An isoleucine on one strand of the target, a CENP-V/GFA domain-containing protein, is met by side chains from three strands of a 63-residue minibinder. Around it lie neighboring strands, several loops and a short helix.

The target sequence is: MPRVETGACFCGAIAATMDGEPFWICYDHDDDCRRAIGSPLTVWVGYRPSQFNLLRGAPKAFSKTPGVIRTFCPDCGSSIGYSDEGLPDELYLTIGFFDKPEGLRPQAHAYWDLRLPWVDFADKLPRIDRYSRKRDAKFGNPSDR

The starting binder sequence is: MPKEIKNLDRKKVKKAIKDHGDFITGDAFEKKDGSAKLLATVKTKKGIQLRLIKFKDASEIIK

A model of the two together, with the target as the first chain:
Amino acid sequence: MPRVETGACFCGAIAATMDGEPFWICYDHDDDCRRAIGSPLTVWVGYRPSQFNLLRGAPKAFSKTPGVIRTFCPDCGSSIGYSDEGLPDELYLTIGFFDKPEGLRPQAHAYWDLRLPWVDFADKLPRIDRYSRKRDAKFGNPSDR
Amino acid sequence: MPKEIKNLDRKKVKKAIKDHGDFITGDAFEKKDGSAKLLATVKTKKGIQLRLIKFKDASEIIK
């Protein structure tokens, strides 16, 4: 059977399915994302927009960085998604949105050079440093060009 | 920082994005250079989905 993940915000007002496989999953040590999410790091699960189907509600959007849109639940504040207009085929969702996140394993650490110094990991995953905040490449995705 | 567009013209938006699907709702932001972006909730053949759409000029989607 094809893979289908489900997710919802903290209050349940927004719910969705994600069909098929994510194209990328990563730990994100970026400082803008840290501030926006309110956590030392974020795990992003990347899908194509055609894989994401709302079951109820619609997220609210916010933008500070030109080209970047972050989404959240307006009822409970849960952070849901991240999009960049320069990468219209990439929709990133917070790991916390997913009902069964245990099967969504990160493949790398993005923005490793920006991590808080007291956040330590024993895994052997690639540690990818920031080179710039390019609109054409996000979160260490190996398909970025 | 982009400014949220609070006066979207629903008829202009529906026409401008119909190739993406039937417009339901969305949030849009105007950048300093006068361009805009819209995160649109659209009905497609597959279901209700999100599309991030760029516009060269915010006037394409405002009243």
């Amino acid at each position: 059977m094809p893979r289908v993940e489900t997710g919802a915000c903290f209050c349940g007002a927004i719910a969705a399915t994600m069909d098929g496989e994510p194209f990328w999953i990563c730990y994100d040590h970026d400082d803008d994302c840290r501030r926006a999410i309110g956590s030392p790091l974020t795990v992003w699960v990347g899908y194509r927009p055609s894989q994401f189907n709302l079951l109820r509600g619609a997220p609210k959007a916010f933008s500070k960085t030109p080209g970047v849109i972050r989404t959240f639940c307006p009822d409970c504040g849960s952070s849901i998604g991240y999009s960049d207009e320069g990468l219209p085929d990439e929709l990133y969702l917070t790991i916390g949105f997913f009902d069964k996140p245990e099967g969504l394993r990160p493949q790398a650490h993005a923005y490793w050079d920006l991590r808080l110094p007291w956040v330590d990991f024993a895994d052997k995953l690639p540690r990818i440093d920031r080179y710039s905040r390019k609109r054409d490449a996000k979160f260490g995705n190996p398909s970025d060009r | 920082m982009p400014k949220e567009i609070k006066n979207l013209d629903r008829k202009k938006v529906k026409k401008a994005i119909k190739d993406h699907g039937d417009f339901i709702t969305g949030d849009a932001f105007e950048k300093k250079d006068g361009s805009a972006k819209l995160l649109a909730t659209v009905k497609t053949k597959k279901g209700i989905q999100l599309r991030l759409i760029k516009f060269k000029d915010a006037s394409e989607i405002i009243k």

That isoleucine is the target's Ile69, and the site also offers charged partners in Lys60 and Glu85. Nothing here is measured: all structures and binding effects are computational predictions. Each step makes one substitution in the baseline, the best binder so far.

On the matter of K31W, predicted binding suffers badly. The binder's Lys31, on strand 1, rests against the target's Pro66 and forms a salt bridge with Glu85. Tryptophan trades that charge for a bulky ring, and either change may explain why the variant has no reliable placement on the target. The starting design remains the baseline.

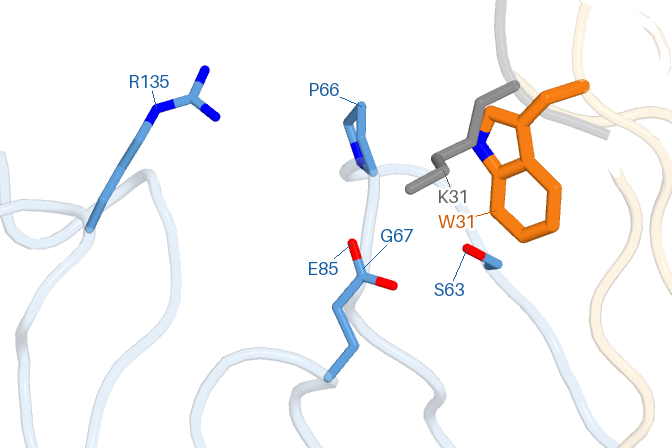
K31W is shown near target Pro66, Gly67 and Glu85, with the old side chain gray, the new one orange and target residues blue. Here and below, any dashes link polar atoms that lie close in one sampled model; a bond that most other predictions lack is treated as absent in the text.

Relative to the baseline, Q49S is predicted to strongly disfavor complex formation. The binder's Gln49, on strand 3, lies against the target's Ser50 and hydrogen bonds to its backbone and to Asn53. Serine is also polar but probably too short to span these partners, and no convincing complex emerges. Gln49 stays.

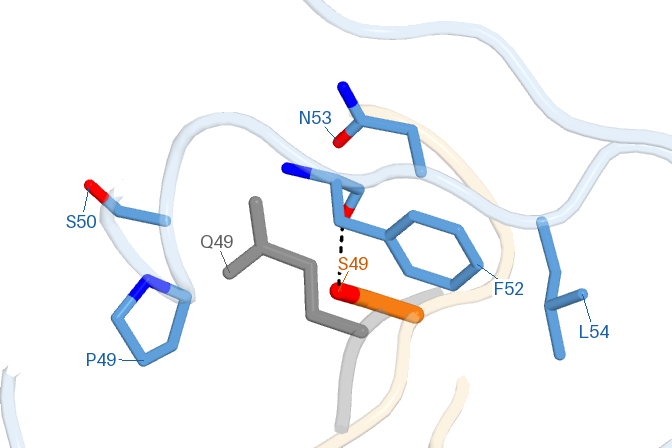
Q49S is shown with target Ser50, Phe52 and Asn53.

When I48A is introduced, the modelled complex is much weaker. The binder's Ile48, on strand 3, touches the target's Leu54, and their backbones share a hydrogen bond. Alanine could in principle keep that bond, yet the binder's position becomes uncertain. Its lone methyl group offers less surface and favors strand geometry less, either of which might matter. The substitution is dropped.

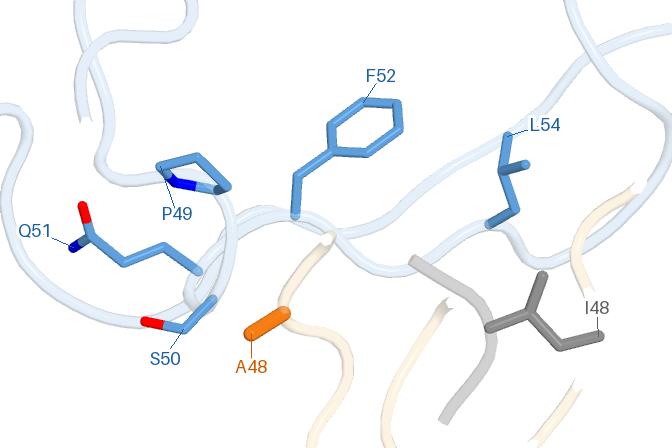
I48A is laid onto the earlier design's pose near target Phe52 and Leu54.

For predicted binding, Q49N is very harmful. Asparagine keeps the amide with which the binder's Gln49 reaches the target's Ser50 and Asn53, but it is one methylene shorter. No dependable pose results, which suggests that the amide needs glutamine's full reach. The baseline is unchanged.

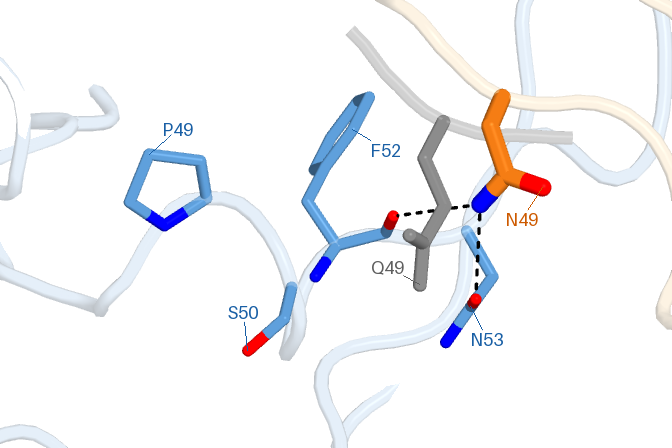
Q49N is shown with target Pro49, Ser50, Phe52 and Asn53.

For the Q49F variant, computed affinity falls far below the baseline's. Phenylalanine has ample size, but its ring cannot make the hydrogen bonds to the target's Ser50 and Asn53, and the bound arrangement is unresolved. Together with serine and asparagine, this points to a need for both length and polarity, so glutamine is retained.

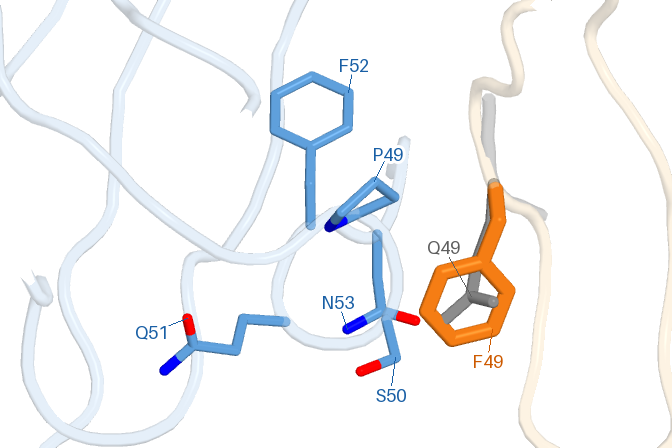
Q49F is overlaid on the earlier pose beside target So50's neighbors Pro49 and Gln51, along with Phe52 and Asn53.

With F29S, predicted binding suffers severely. The binder's Phe29, on strand 1, covers the target's Ala61, Phe62, Ser63 and Ile69. A small hydroxyl side chain cannot replace that broad nonpolar face, which is likely why the variant finds no clear seat on the target. Phe29 is kept.

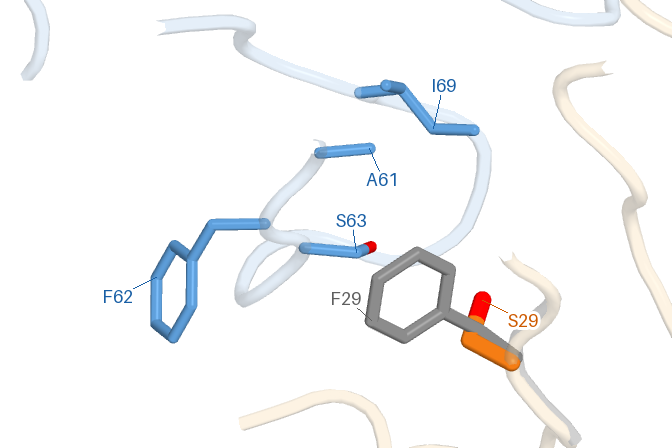
F29S is laid onto the earlier pose with target Ala61, Phe62, Ser63 and Ile69.

Compared with the baseline, D27W seems in the model to weigh heavily against complex formation. The binder's Asp27, on strand 1, nestles against a target loop, pairing with the charge of Lys60 and hydrogen bonding to the backbone of Ala61. Tryptophan lacks the carboxylate that does both jobs and may also crowd the loop. It yields no trustworthy pose and is set aside.

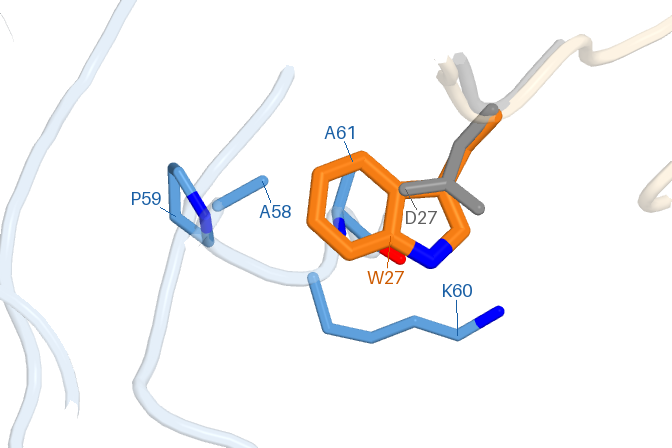
D27W is overlaid on the earlier pose near target Pro59, Lys60 and Ala61.

Once E4V is introduced, the predicted complex is far weaker. Glu4, in the binder's N-terminal loop, has a salt bridge to the same target Lys60. Valine cannot supply it, and the docking becomes uncertain, so even this loop contact appears to matter. Glu4 remains.

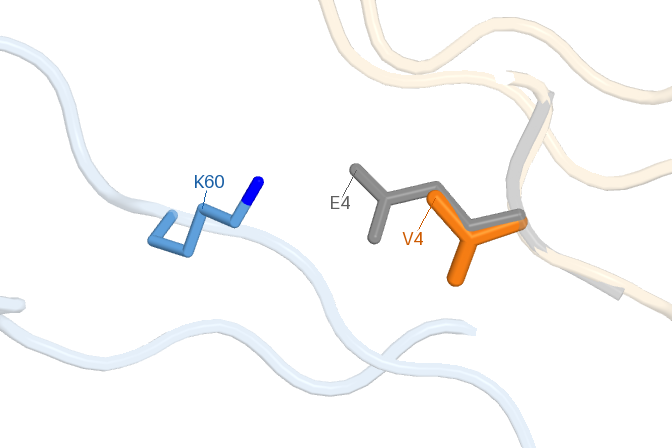
E4V is laid onto the earlier pose beside target Lys60.

For modelled binding, L39E is highly damaging. The binder's Leu39, on strand 2, leans on the target's Ile69. Glutamate would bring a charge against that hydrocarbon, probably shedding water with little compensation. No credible complex is found, and leucine stays.

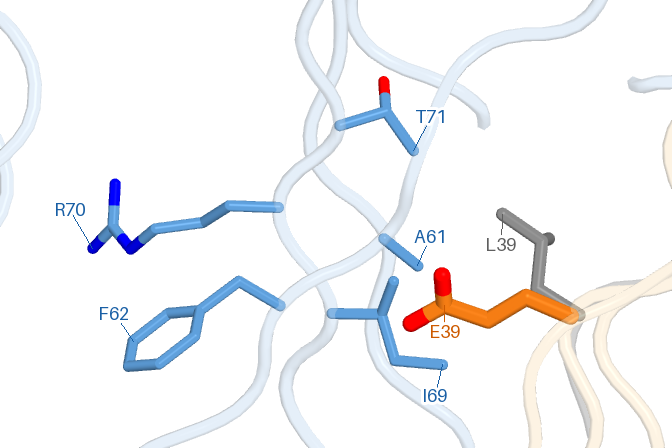
L39E is overlaid on the earlier pose with target Ala61, Ile69 and Thr71.

For the I48T variant, predicted affinity rises above the baseline's. The binder's Thr48 keeps both the backbone hydrogen bond and the packing that isoleucine has with the target's Leu54, so the contacts do not explain the gain. Threonine and isoleucine, unlike alanine, branch at the beta carbon and suit strands, which may be why both hold this pairing. The design with Thr48 becomes the baseline.

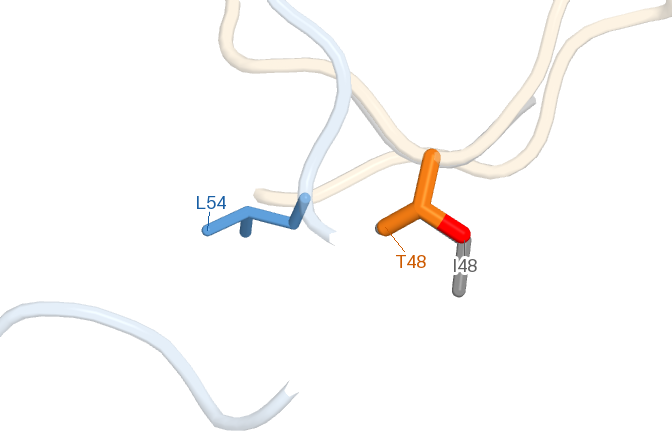
I48T is shown beside target Leu54.

As for F55I, computed binding suffers greatly. Neither phenylalanine nor isoleucine at this position on the binder's strand 3 makes lasting contact with the target, but the binder's Leu52 loses its contact with the target's Asp84. The effect may be indirect, perhaps through the way Phe55 supports the binder's own fold. Phe55 is retained.

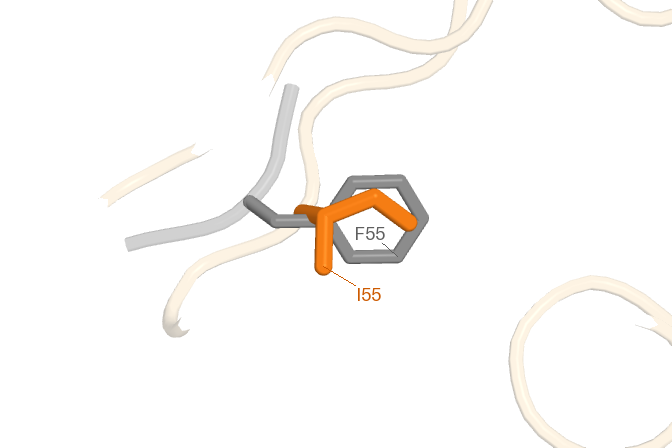
F55I is shown with no target residue near enough to draw.

Relative to the baseline, K31H is predicted to disfavor complex formation. The binder's His31 touches the target's Pro66 but gives up the salt bridge to Glu85. The binder's Lys37 now pairs with Glu85 instead, losing its hydrogen bond to Ser63 and its contact with Ile69, while the binder's Leu52 parts from the target's Ser83. As with tryptophan, removing the positive charge at position 31 seems costly, and Lys31 stays.

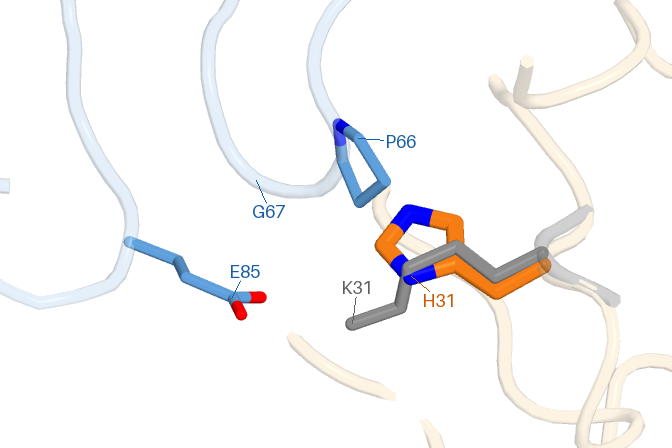
K31H is shown with target Pro66, Gly67 and Glu85.

When D27P is introduced, the complex is expected to be much weaker. Like tryptophan, proline cannot reproduce aspartate's bonds to the target's Lys60 and Ala61, and its ring may also distort the binder's strand. The variant has no well-defined binding mode and is discarded.

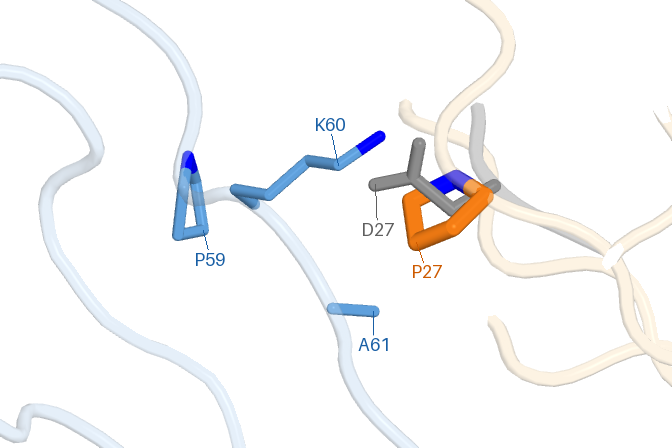
D27P is laid onto the earlier pose near target Pro59, Lys60 and Ala61.

For predicted binding, K37I is beneficial. In the baseline, Lys37 on the binder's strand 2 hydrogen bonds to the target's Ser63 and the backbone of Val68, and lies against Gly67 and Ile69. Isoleucine forfeits those bonds, keeps the packing and also touches Glu85. A branched nonpolar side chain plausibly suits the surface around Ile69 better than a flexible charged one. Ile37 joins Thr48 in the baseline.

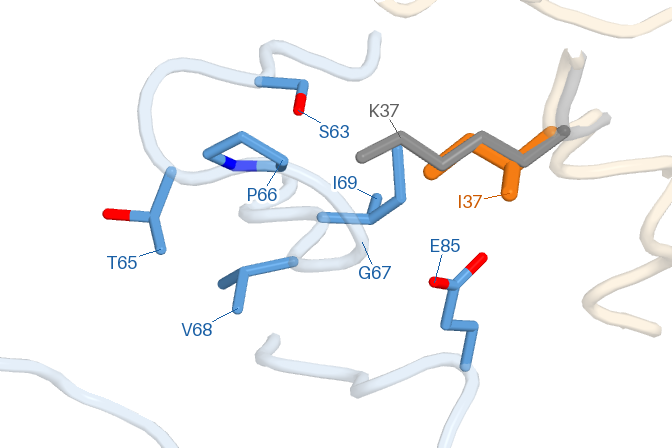
K37I is shown with target Ser63, Gly67, Val68, Ile69 and Glu85.

For the I37V variant, computed affinity stays about level. The binder's smaller Val37 still meets the target's Ile69 but no longer reaches Gly67 or Glu85, suggesting that nonpolar contact with Ile69 matters most here. With no clear gain, the baseline keeps Ile37.

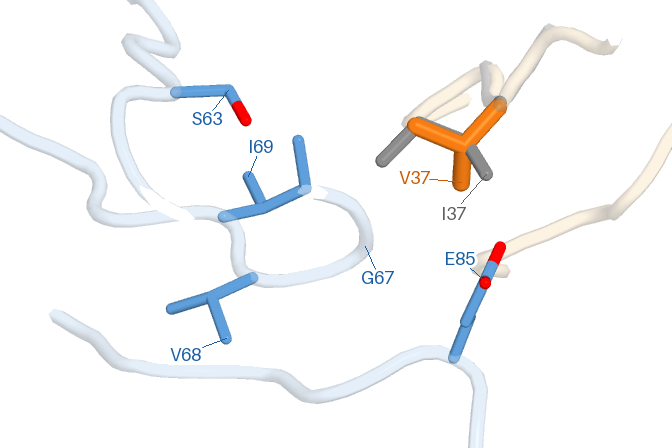
I37V is shown with target Gly67, Ile69 and Glu85.

In the case of L50D, predicted binding suffers sharply. The binder's Leu50, on strand 3, fits against the target's Phe52 and Pro59. Aspartate is shorter and charged, probably a poor match for those nonpolar rings, and the binder can no longer be placed with confidence. Leu50 stays.

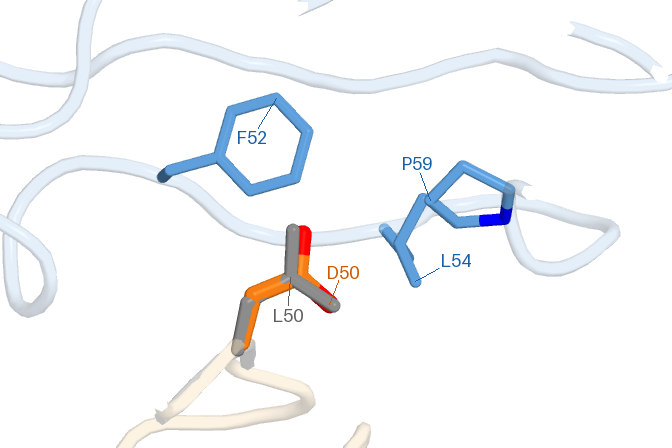
L50D is overlaid on the earlier pose with target Phe52, Leu54 and Pro59.

The best design overall carries I48T and K37I. It is predicted to bind far better than the starting design, with a confidently modelled interface.

Its sequence is: MPKEIKNLDRKKVKKAIKDHGDFITGDAFEKKDGSAILLATVKTKKGTQLRLIKFKDASEIIK

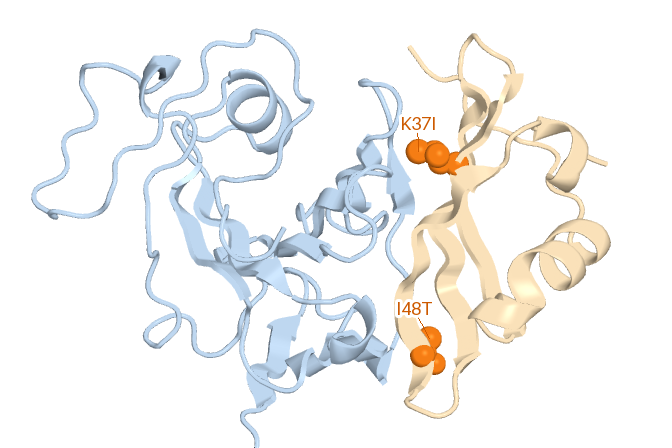
The whole final complex shows the target in pale blue and the binder in pale orange, with the I48T and K37I side chains as orange spheres.

The predictions favor a binder that surrounds the target's Ile69 with nonpolar side chains: an aromatic ring at binder position 29, isoleucine or valine at 37, and leucines at 39 and 52, although 52 is never varied. Another leucine, at 50, covers the target's Phe52 and Pro59. Around this core they favor matched polar groups, with the binder's Glu4 and Asp27 facing Lys60, its Lys31 facing Glu85, and its Gln49 reaching Ser50 and Asn53. At binder position 48, a beta-branched residue appears to support backbone pairing with the target's Leu54, and threonine fares best of those tried.

The predictions argue against putting acidic side chains on the nonpolar patches, removing the salt bridges, shrinking binder positions 29 or 48 to very small residues, and shortening Gln49 or removing its amide. They also favor keeping the binder's Phe55, even though it has no steady contact with the target.